Side-chain replacements in a nanobody against a bacterial DUF1285 protein

The surface this binder covers belongs to a bacterial DUF1285 domain-containing protein and is assembled from strands, loops and helical segments. It mixes nonpolar side chains, such as methionine, isoleucine and phenylalanine, with acidic and basic ones. The binder is a nanobody of 123 residues, which meets this surface with its three variable loops (CDR1, CDR2 and CDR3) and a little of its framework. Every structure here is computed, and every gain, loss or tie is an estimate rather than a measurement.

Target sequence: MESELKEMIIPKEDALFWLDKNGVWHGENGKFEHPKIIRHFNASIKKDDMGYHLCQPREGFLEKVYFTYEDTALFVIDIIEEKDAQLTLLLSTREPLILEPGQLYTCNDNLYVQTPEHCIKFSQRALVKISAFLEDDGENLCLDLGGVLHEIPEKDVCNSGQ

Starting nanobody: QVQLVETGGGLVQAGGSLRLSCVASGGTSRIYVMGWFRQAPGKERDFVAGILVRNDDTYYQDSVKGRFTISRDNAKNTVYLQMNSLKPEDTAVYYCKADLLTEFSGYEPLEVWGRGTLVTVSS

Predicted starting complex, target first:
């Protein structure tokens, strides 16, 4: 399959939608409420050298619409406990991500995953779910996986993956 | 709302040239892409050329590169398709399309189509 479609770029100044700090899409008429539209927007999120954008093929070109976001462009929306004391994170794109405990940090009472490519914020729902695996060892918040504690550092500066 | 009207179609000999025009009227401020598609008898509608309103970047189907040129006159809300070195295979109804930017463009673009103009290329 040839992937040489010419790219049509819509800069974020021209986008009529944006993503807030809680992972809610907004347009010129307020918050998005249609689940099918929301799911499609989330599933279309990609990143390249120019940043996060919604990406979809059109007849004859690849459309990239860059958008403004308040905190992160990607969110953890669910958590799946695996058989071998492993957690799989479900992202807002609906892609899975195997949790590596060393990638977690807290900032301003929020929980984040820092991968090489992305900073990913836990939604409130996902935060409630992962709380079942969180422990306090007397000084630090820790992730308890199968009885093994992994420290979760607190950072003074959030959203370091921008 | 936005309406598109194509003109300039007709009968032309192979090797000849035609210039199609598409005039946009109505609420045109949200148009971000304009383009041409064509539909030959018994075939699906195919992309021909497009132009991005923001900066006039142009996009062409491989089969028309070097022969067709899309251009735009912003003051007249008009897009043109200059078709040179025409071949019988270019015979089709040519449609103008506009994509309108909305808050939901990332889900389902708002597309407006013209009625089409027939181009017949005889051998």
């Amino acid at each position: 399959m040839e992937s040489e479609l010419k790219e049509m770029i819509i800069p974020k100044e021209d986008a009529l939608f944006w993503l807030d700090k809680n992972g809610v899409w907004h347009g010129e008429n307020g918050k998005f409420e249609h689940p099918k539209i929301i799911r499609h927007f989330n599933a279309s999120i990609k990143k390249d050298d120019m940043g996060y954008h919604l990406c979809q093929p059109r007849e004859g070109f690849l459309e990239k619409v860059y958008f403004t976001y308040e905190d992160t462009a990607l969110f953890v929306i669910d958590i799946i406990e695996e058989k071998d004391a492993q957690l799989t994170l479900l992202l807002s794109t609906r892609e899975p991500l195997i949790l590596e405990p060393g990638q977690l940090y807290t900032c301003n009472d929020n929980l984040y995953v820092q991968t090489p490519e992305h900073c990913i914020k836990f939604s409130q729902r996902a935060l409630v779910k992962i709380s079942a695996f969180l422990e306090d060892d007397g000084e630090n918040l820790c992730l308890d996986l199968g009885g093994v504690l992994h420290e979760i550092p607190e950072k003074d500066v959030c959203n370091s993956g921008q | 709302q936005v309406q598109l009207v194509e003109t300039g179609g007709g009968l032309v000999q192979a090797g000849g040239s035609l210039r199609l025009s598409c005039v946009a009227s109505g609420g045109t401020s949200r148009i971000y892409v304009m383009g041409w598609f064509r539909q030959a008898p018994g075939k699906e509608r195919d992309f021909v050329a497009g132009i991005l309103v923001r900066n006039d970047d142009t996009y062409y189907q491989d089969s028309v590169k070097g022969r067709f040129t899309i251009s735009r006159d912003n003051a007249k809300n008009t897009v043109y398709l200059q078709m040179n070195s025409l071949k019988p295979e270019d015979t089709a109804v040519y449609y103008c399309k506009a994509d309108l930017l909305t808050e939901f463009s990332g889900y389902e673009p708002l597309e407006v189509w013209g009625r089409g103009t027939l181009v017949t290329v005889s051998s």

Residues are numbered sequentially along each chain, not by an antibody scheme. Each step makes one or more replacements in the baseline, meaning the best design so far, and is compared with it.

Step 1. The replacement P109Q is in CDR3, where the binder's Pro109 rests against the target's Arg58. Relative to the baseline, predicted binding deteriorates sharply. The variant cannot be placed on the target with confidence, so its contacts are unknown. Proline restricts the backbone as glutamine does not, and that stiffness may help hold the long loop in shape. The starting design remains the baseline.

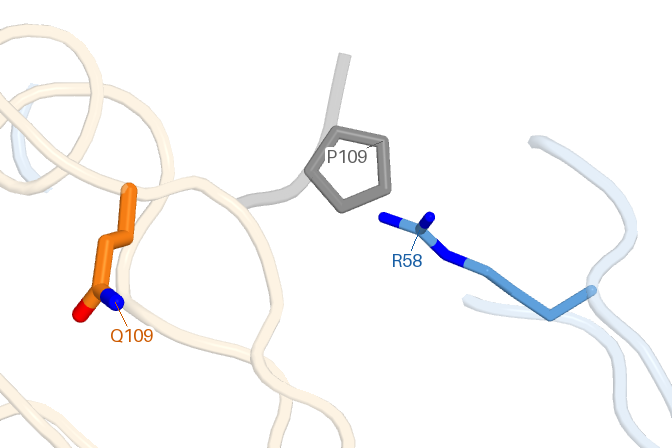
P109Q is laid onto the earlier design's pose beside the target's Arg58, with the old side chain in gray, the new one in orange and the target in blue. Here and below, any dashes link polar atoms that lie close in one sampled model; some don't hold up in repeat predictions, and the text doesn't count them.

Step 2. F104I changes a CDR3 phenylalanine that lies against the target's Phe32 and Ile37. The predicted outcome is a large loss of binding, and no reliable arrangement of the complex emerges. Isoleucine is also nonpolar, but it is shorter and branches close to the backbone. The likely lesson is that this patch needs the reach and flat face of a ring as well as a greasy side chain.

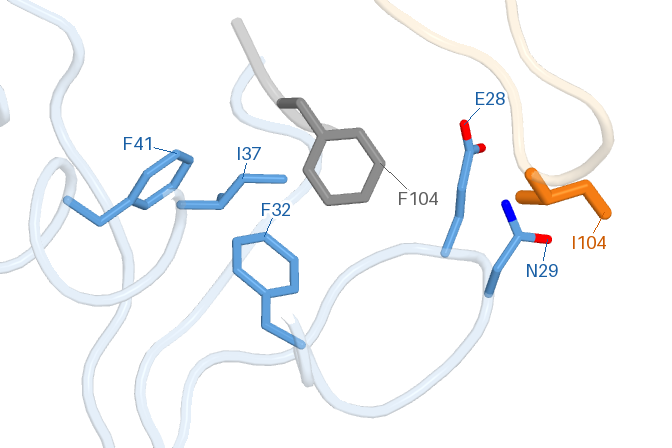
F104I is superimposed on the earlier pose, near the target's Phe32, Ile37 and Phe41.

Step 3. T58G and E111D are made together. The binder's Thr58, in CDR2, forms a backbone hydrogen bond with the target's Lys6, while Glu111, in CDR3, has no lasting contact with the target. The prediction places the pair far below the baseline, with the binding geometry left uncertain. The contacts do not readily explain this, since glycine retains the backbone groups. Either replacement might disturb the shape of its loop, and their effects cannot be separated.

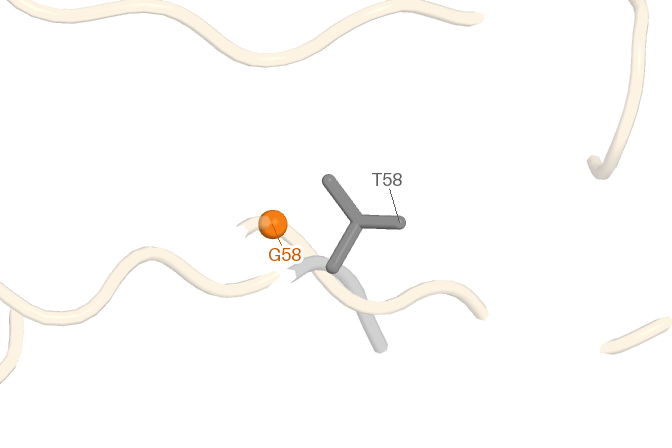
T58G is shown alone, as no target residue is close enough to be drawn.

Step 4. This step combines Y32Q in CDR1 with R54S in CDR2. The binder's Tyr32 touches the target's Met8 and Ile10 and hydrogen-bonds to Glu63. Its Arg54 lies against the target's Pro11 and forms a salt bridge with Asp14. The computed effect on binding is strongly unfavorable, and the variant finds no dependable position. Both new side chains are polar and smaller than the old ones, so they probably cover less of this largely nonpolar stretch, though neither can be blamed individually.

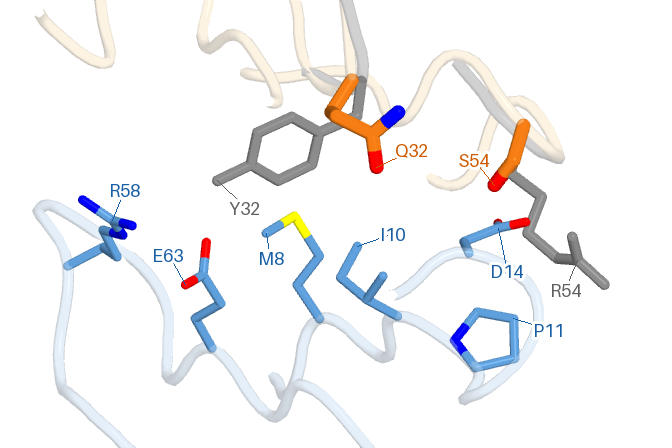
Y32Q and R54S are overlaid on the earlier pose, with the target's Met8, Ile10, Pro11, Asp14 and Glu63.

Step 5. T102F puts a phenylalanine in place of a CDR3 threonine that only grazes the target's Leu16. In this model, it appears to leave the binder much worse at binding, with no trustworthy complex to inspect. A nearby leucine does not guarantee room for a ring. The added bulk may crowd the target or displace the binder's neighboring Glu103 and Phe104.

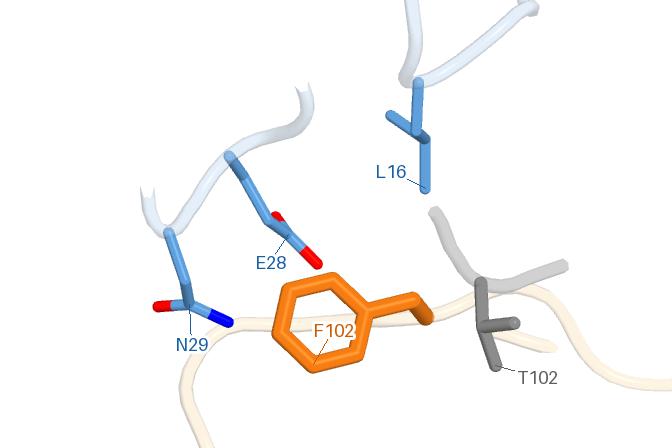
T102F is laid onto the earlier pose, near the target's Leu16, Glu28 and Asn29.

Step 6. The change R54Y is made on its own, removing the arginine that touches the target's Pro11 and pairs with Asp14. The predicted outcome for binding is an improvement. Tyr54 lies along the target's Met8, Ile10, Pro11 and Asp14, and hydrogen-bonds to Asp14. Elsewhere, the binder's Val33 and Leu52 now reach the target's Phe61, and the binder's Asp57 meets the target's Lys6 as Tyr59 loses touch with it. Tyrosine probably suits this site because it covers nonpolar surface while still offering the aspartate a polar partner, something the small serine of step 4 would struggle to do. R54Y is carried forward.

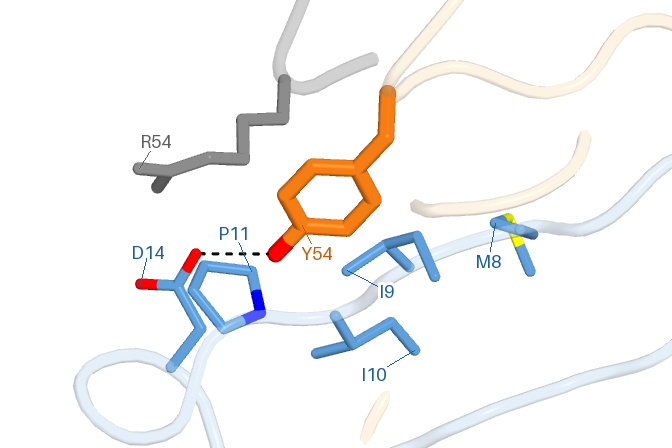
R54Y is shown with the target's Met8, Ile10, Pro11 and Asp14.

Step 7. E103K reverses a charge in CDR3. The binder's Glu103 sits against the target's Leu16, Gly27 and Glu28, and hydrogen-bonds to the backbone of Glu28 and Asn29, as well as to the Asn29 side chain. Against the new baseline, binding is predicted to deteriorate severely, and the variant's placement is unresolved. The target's acidic Glu28 might seem to invite a lysine. However, a carboxylate can accept hydrogen bonds from backbone NH groups and lysine's amino group cannot, which probably matters more here.

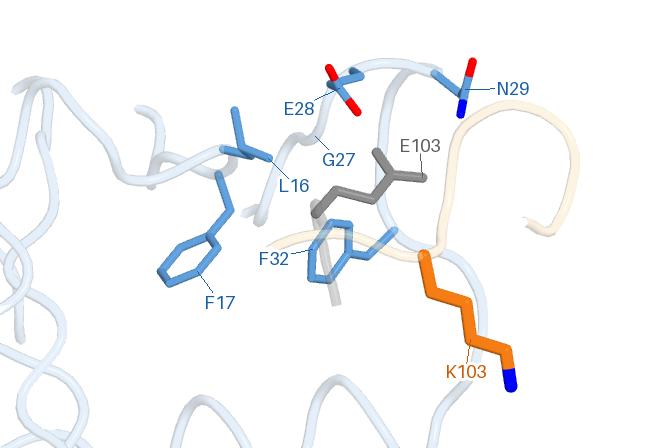
E103K is superimposed on the earlier pose, beside the target's Leu16, Gly27, Glu28 and Asn29.

Step 8. L101F enlarges a CDR3 leucine that, in the current baseline, contacts the target's Ile10. The expected outcome is a major loss of binding, and the prediction settles on no convincing complex. Both side chains are nonpolar, so shape is the likelier problem: a broad, rigid ring may not fit the space that leucine occupies.

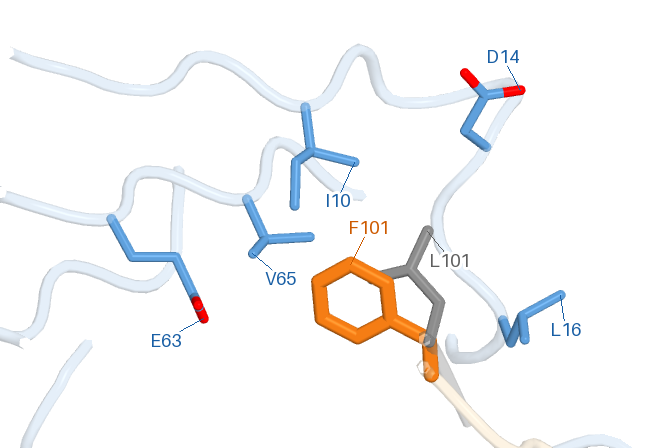
L101F is overlaid on the earlier pose, among the target's Ile10, Asp14, Leu16, Glu63 and Val65.

Step 9. G106P replaces a CDR3 glycine whose backbone hydrogen-bonds to the target's His40 and Gln56. The prediction places this variant above the baseline. Pro106 nestles against the target's Phe17, Phe41 and Leu54, and its backbone bonds are now to His40 and Arg58. The compact ring appears to fill a nonpolar hollow that glycine leaves empty, and it may also steady the loop. G106P joins R54Y in the baseline.

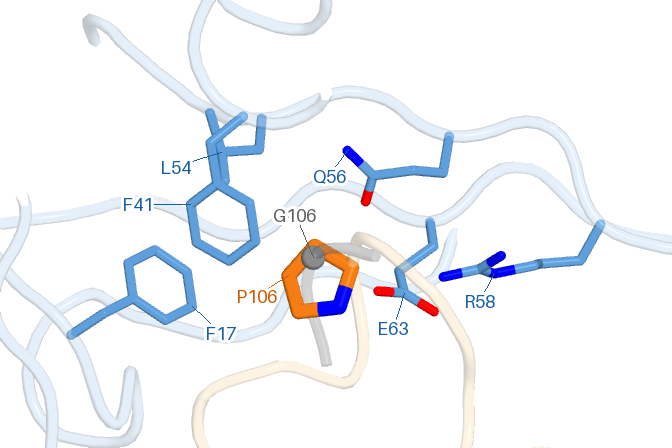
G106P is shown with the target's Phe17, Phe41, Leu54, Gln56 and Arg58.

Step 10. P106L exchanges that proline, with its contacts to the target's Phe17, Phe41 and Leu54, for a larger nonpolar residue. The computed effect on binding is highly unfavorable. Leu106 touches the target's His40, Phe41, Leu54 and Gln56 but misses Phe17, and its backbone bonds revert to His40 and Gln56. The binder's Tyr32 also gains a hydrogen bond to the target's Arg58. These contacts alone do not account for so large a drop. Taking glycine, proline and leucine together, the site seems to reward a compact, rigid residue and to tolerate extra bulk poorly. Pro106 stays.

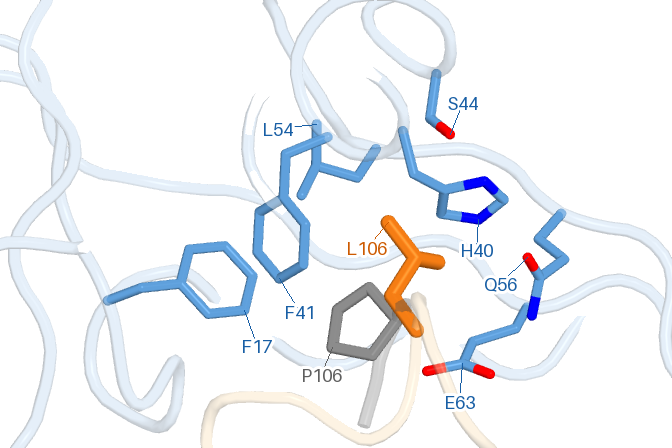
P106L is shown with the target's Phe17, His40, Phe41, Leu54 and Gln56.

Step 11. L52M alters a CDR2 leucine lying against the target's Met8 and Phe61. In this model, it appears to leave the binder about as good at binding as before. Met52 touches the same residues, while the binder's Tyr54 slips away from the target's Met8. Leucine and methionine are similar in size and both nonpolar, so they probably do the same job. The baseline keeps Leu52.

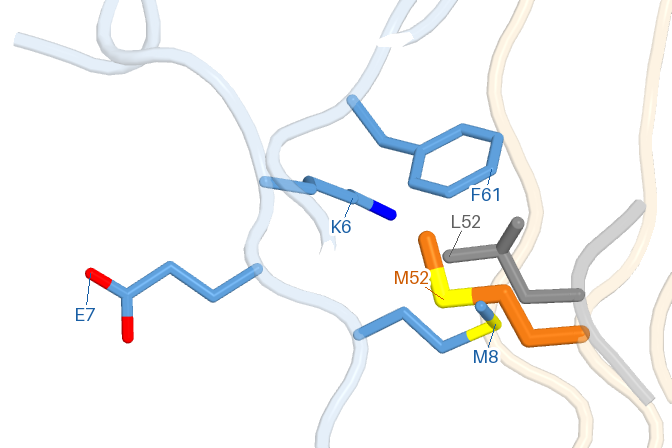
L52M is shown beside the target's Met8 and Phe61.

Step 12. E103K is made again, now in a baseline that carries Pro106. The binder's Glu103 still touches the target's Leu16, Gly27 and Glu28 and hydrogen-bonds to Glu28 and Asn29. The predicted outcome for binding is a steep decline, once more without a credible complex. The gain at position 106 does not appear to make up for losing the glutamate's hydrogen bonds.

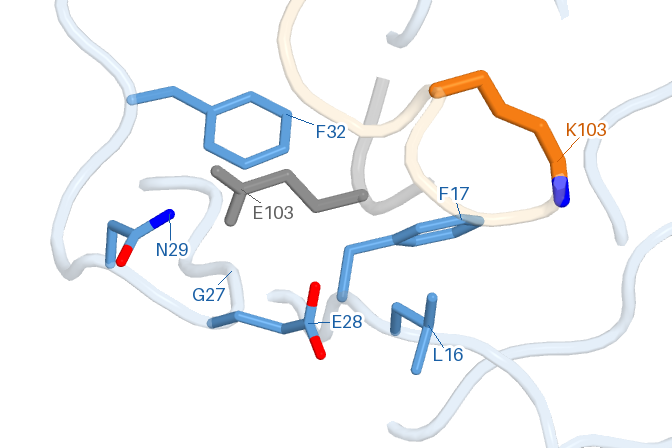
E103K is laid onto the pose of the Pro106 design, near the target's Leu16, Gly27, Glu28 and Asn29.

Step 13. L52F and Y59T are made together in CDR2. The binder's Leu52 contacts the target's Met8 and Phe61, and its Tyr59 contacts Gly60 and Phe61. Relative to the baseline, predicted binding improves. Phe52 keeps the leucine's partners and adds the target's Ile10, while Thr59 keeps those of the tyrosine. Nearby, the binder's Tyr32 settles against the target's Glu63 and leaves Met8, and Tyr54 leaves Met8 and Ile10. The new ring may cover this nonpolar patch more fully than leucine or methionine, with threonine perhaps making room, but neither replacement is tested alone. Both are carried forward.

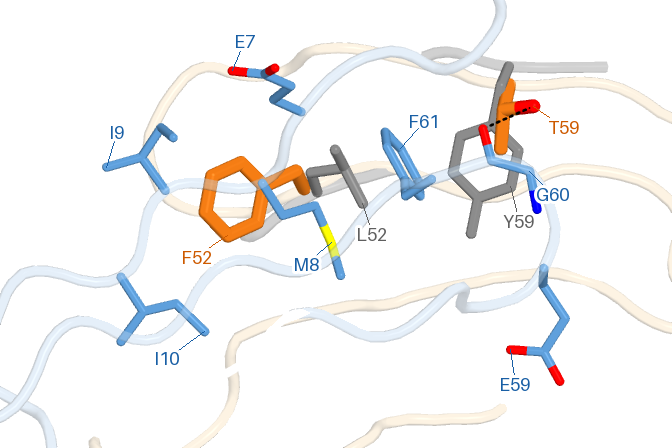
L52F and Y59T are shown with the target's Met8, Ile10, Gly60 and Phe61.

Step 14. F104G removes the CDR3 side chain that meets the target's Phe32 and Ile37. The modelled outcome is a large loss of binding, and the variant's position on the target is in doubt. Glycine would leave the patch bare and loosen the loop. Together with the isoleucine of step 2, this suggests that the aromatic ring is an anchor.

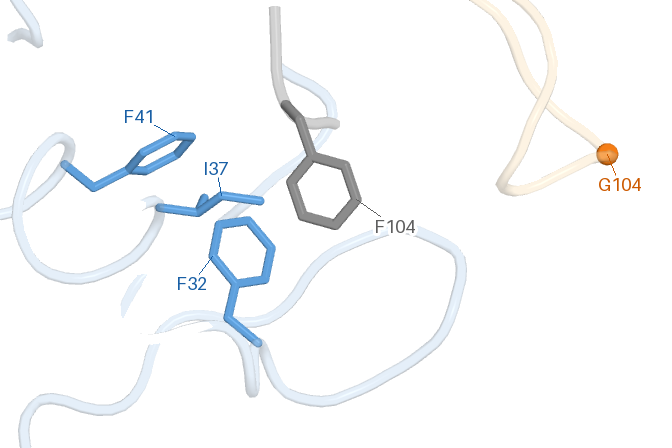
F104G is overlaid on the earlier pose, by the target's Phe32, Ile37 and Phe41.

Step 15. F52T in CDR2 is paired with S105D in CDR3. The binder's Phe52 covers the target's Met8, Ile10 and Phe61, and Ser105 forms a backbone hydrogen bond with the target's Arg58. The prediction puts the pair far below the baseline and offers no reliable complex. Threonine is smaller and more polar than the other residues tried at position 52, and aspartate brings a charge that may be hard to accommodate even near an arginine. Either or both could be responsible.

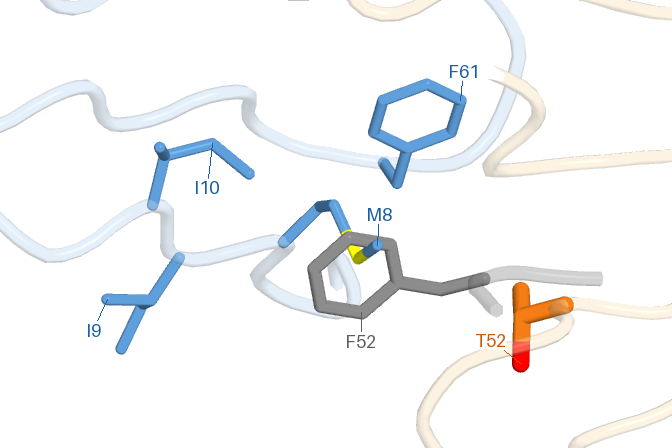
F52T is shown near the target's Met8, Ile9, Ile10 and Phe61.

Step 16. R30Y replaces a CDR1 arginine that lies against the target's Leu16 and forms a salt bridge with Glu28. The expected effect on binding is strongly unfavorable, and no well-defined placement is found. The same exchange is favored at the binder's position 54, so the setting evidently matters. Here the charge pairing with Glu28 may be worth more than any surface a ring could cover.

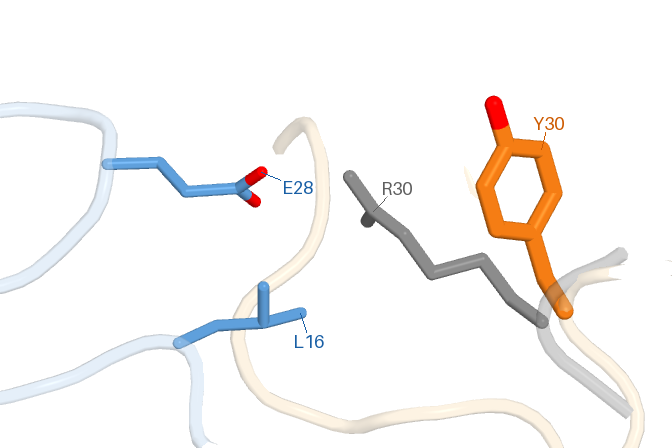
R30Y is superimposed on the earlier pose, beside the target's Leu16 and Glu28.

Step 17. E103M substitutes an uncharged side chain of similar length for the glutamate that fits against the target's Leu16 and Gly27 and hydrogen-bonds to Glu28 and Asn29. In this model, it appears to leave the binder far worse at binding, with its contacts undetermined. Methionine adds no positive charge, yet it fares badly just as lysine does. The common cause is probably the missing carboxylate and its hydrogen bonds.

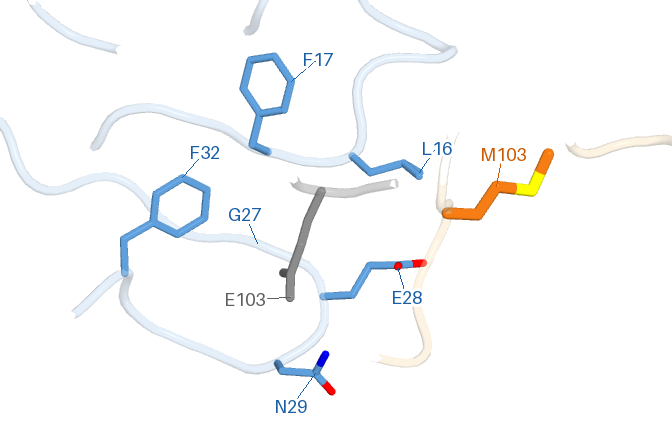
E103M is laid onto the earlier pose, with the target's Leu16, Gly27, Glu28 and Asn29.

The best design overall is the one from step 13, carrying L52F, R54Y, Y59T and G106P. It is predicted to bind far better than the starting nanobody, and its interface is modelled with confidence.

Final nanobody: QVQLVETGGGLVQAGGSLRLSCVASGGTSRIYVMGWFRQAPGKERDFVAGIFVYNDDTTYQDSVKGRFTISRDNAKNTVYLQMNSLKPEDTAVYYCKADLLTEFSPYEPLEVWGRGTLVTVSS

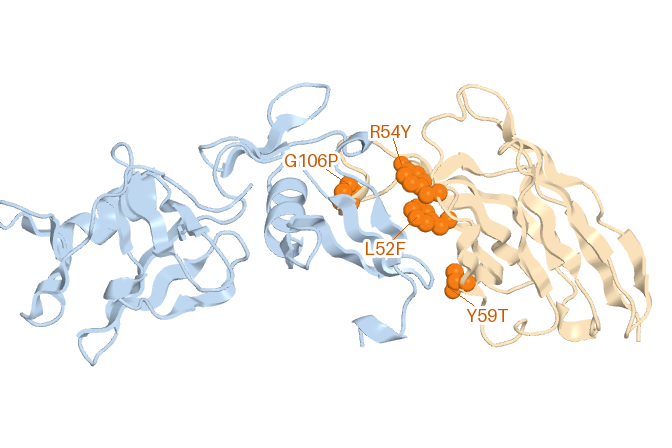
The whole final complex is shown with the target in pale blue, the binder in pale orange and the side chains that differ from the start as orange spheres.

For this target, the predictions favor a CDR3 with closely specified side chains. They call for glutamate at binder position 103 to hydrogen-bond with the target's Glu28 and Asn29, phenylalanine at 104 against Phe32 and Ile37, and proline at 106 against Phe17, Phe41 and Leu54. The binder's Leu101 and Pro109 also seem worth keeping, as does Arg30 in CDR1, opposite the target's Glu28.

In CDR2, the predictions favor tyrosine at 54, beside the target's Pro11 and Asp14, and a sizable nonpolar residue at 52, over Met8 and Phe61. Phenylalanine there, paired with threonine at 59, does best. The binder's Tyr32, Thr58 and Ser105 also make contacts, but are changed only in pairs, so their individual worth is uncertain. Its Tyr107, against the target's Lys36, Ile37 and His40, and its framework Phe37 and Phe47, against Glu59, go untested.

What the predictions advise against is adding a ring at binder position 101 or 102, placing leucine at 106, shrinking the side chain at 104, or giving up the charge at 30 or 103. Extra nonpolar bulk appears to help only where its shape matches the target.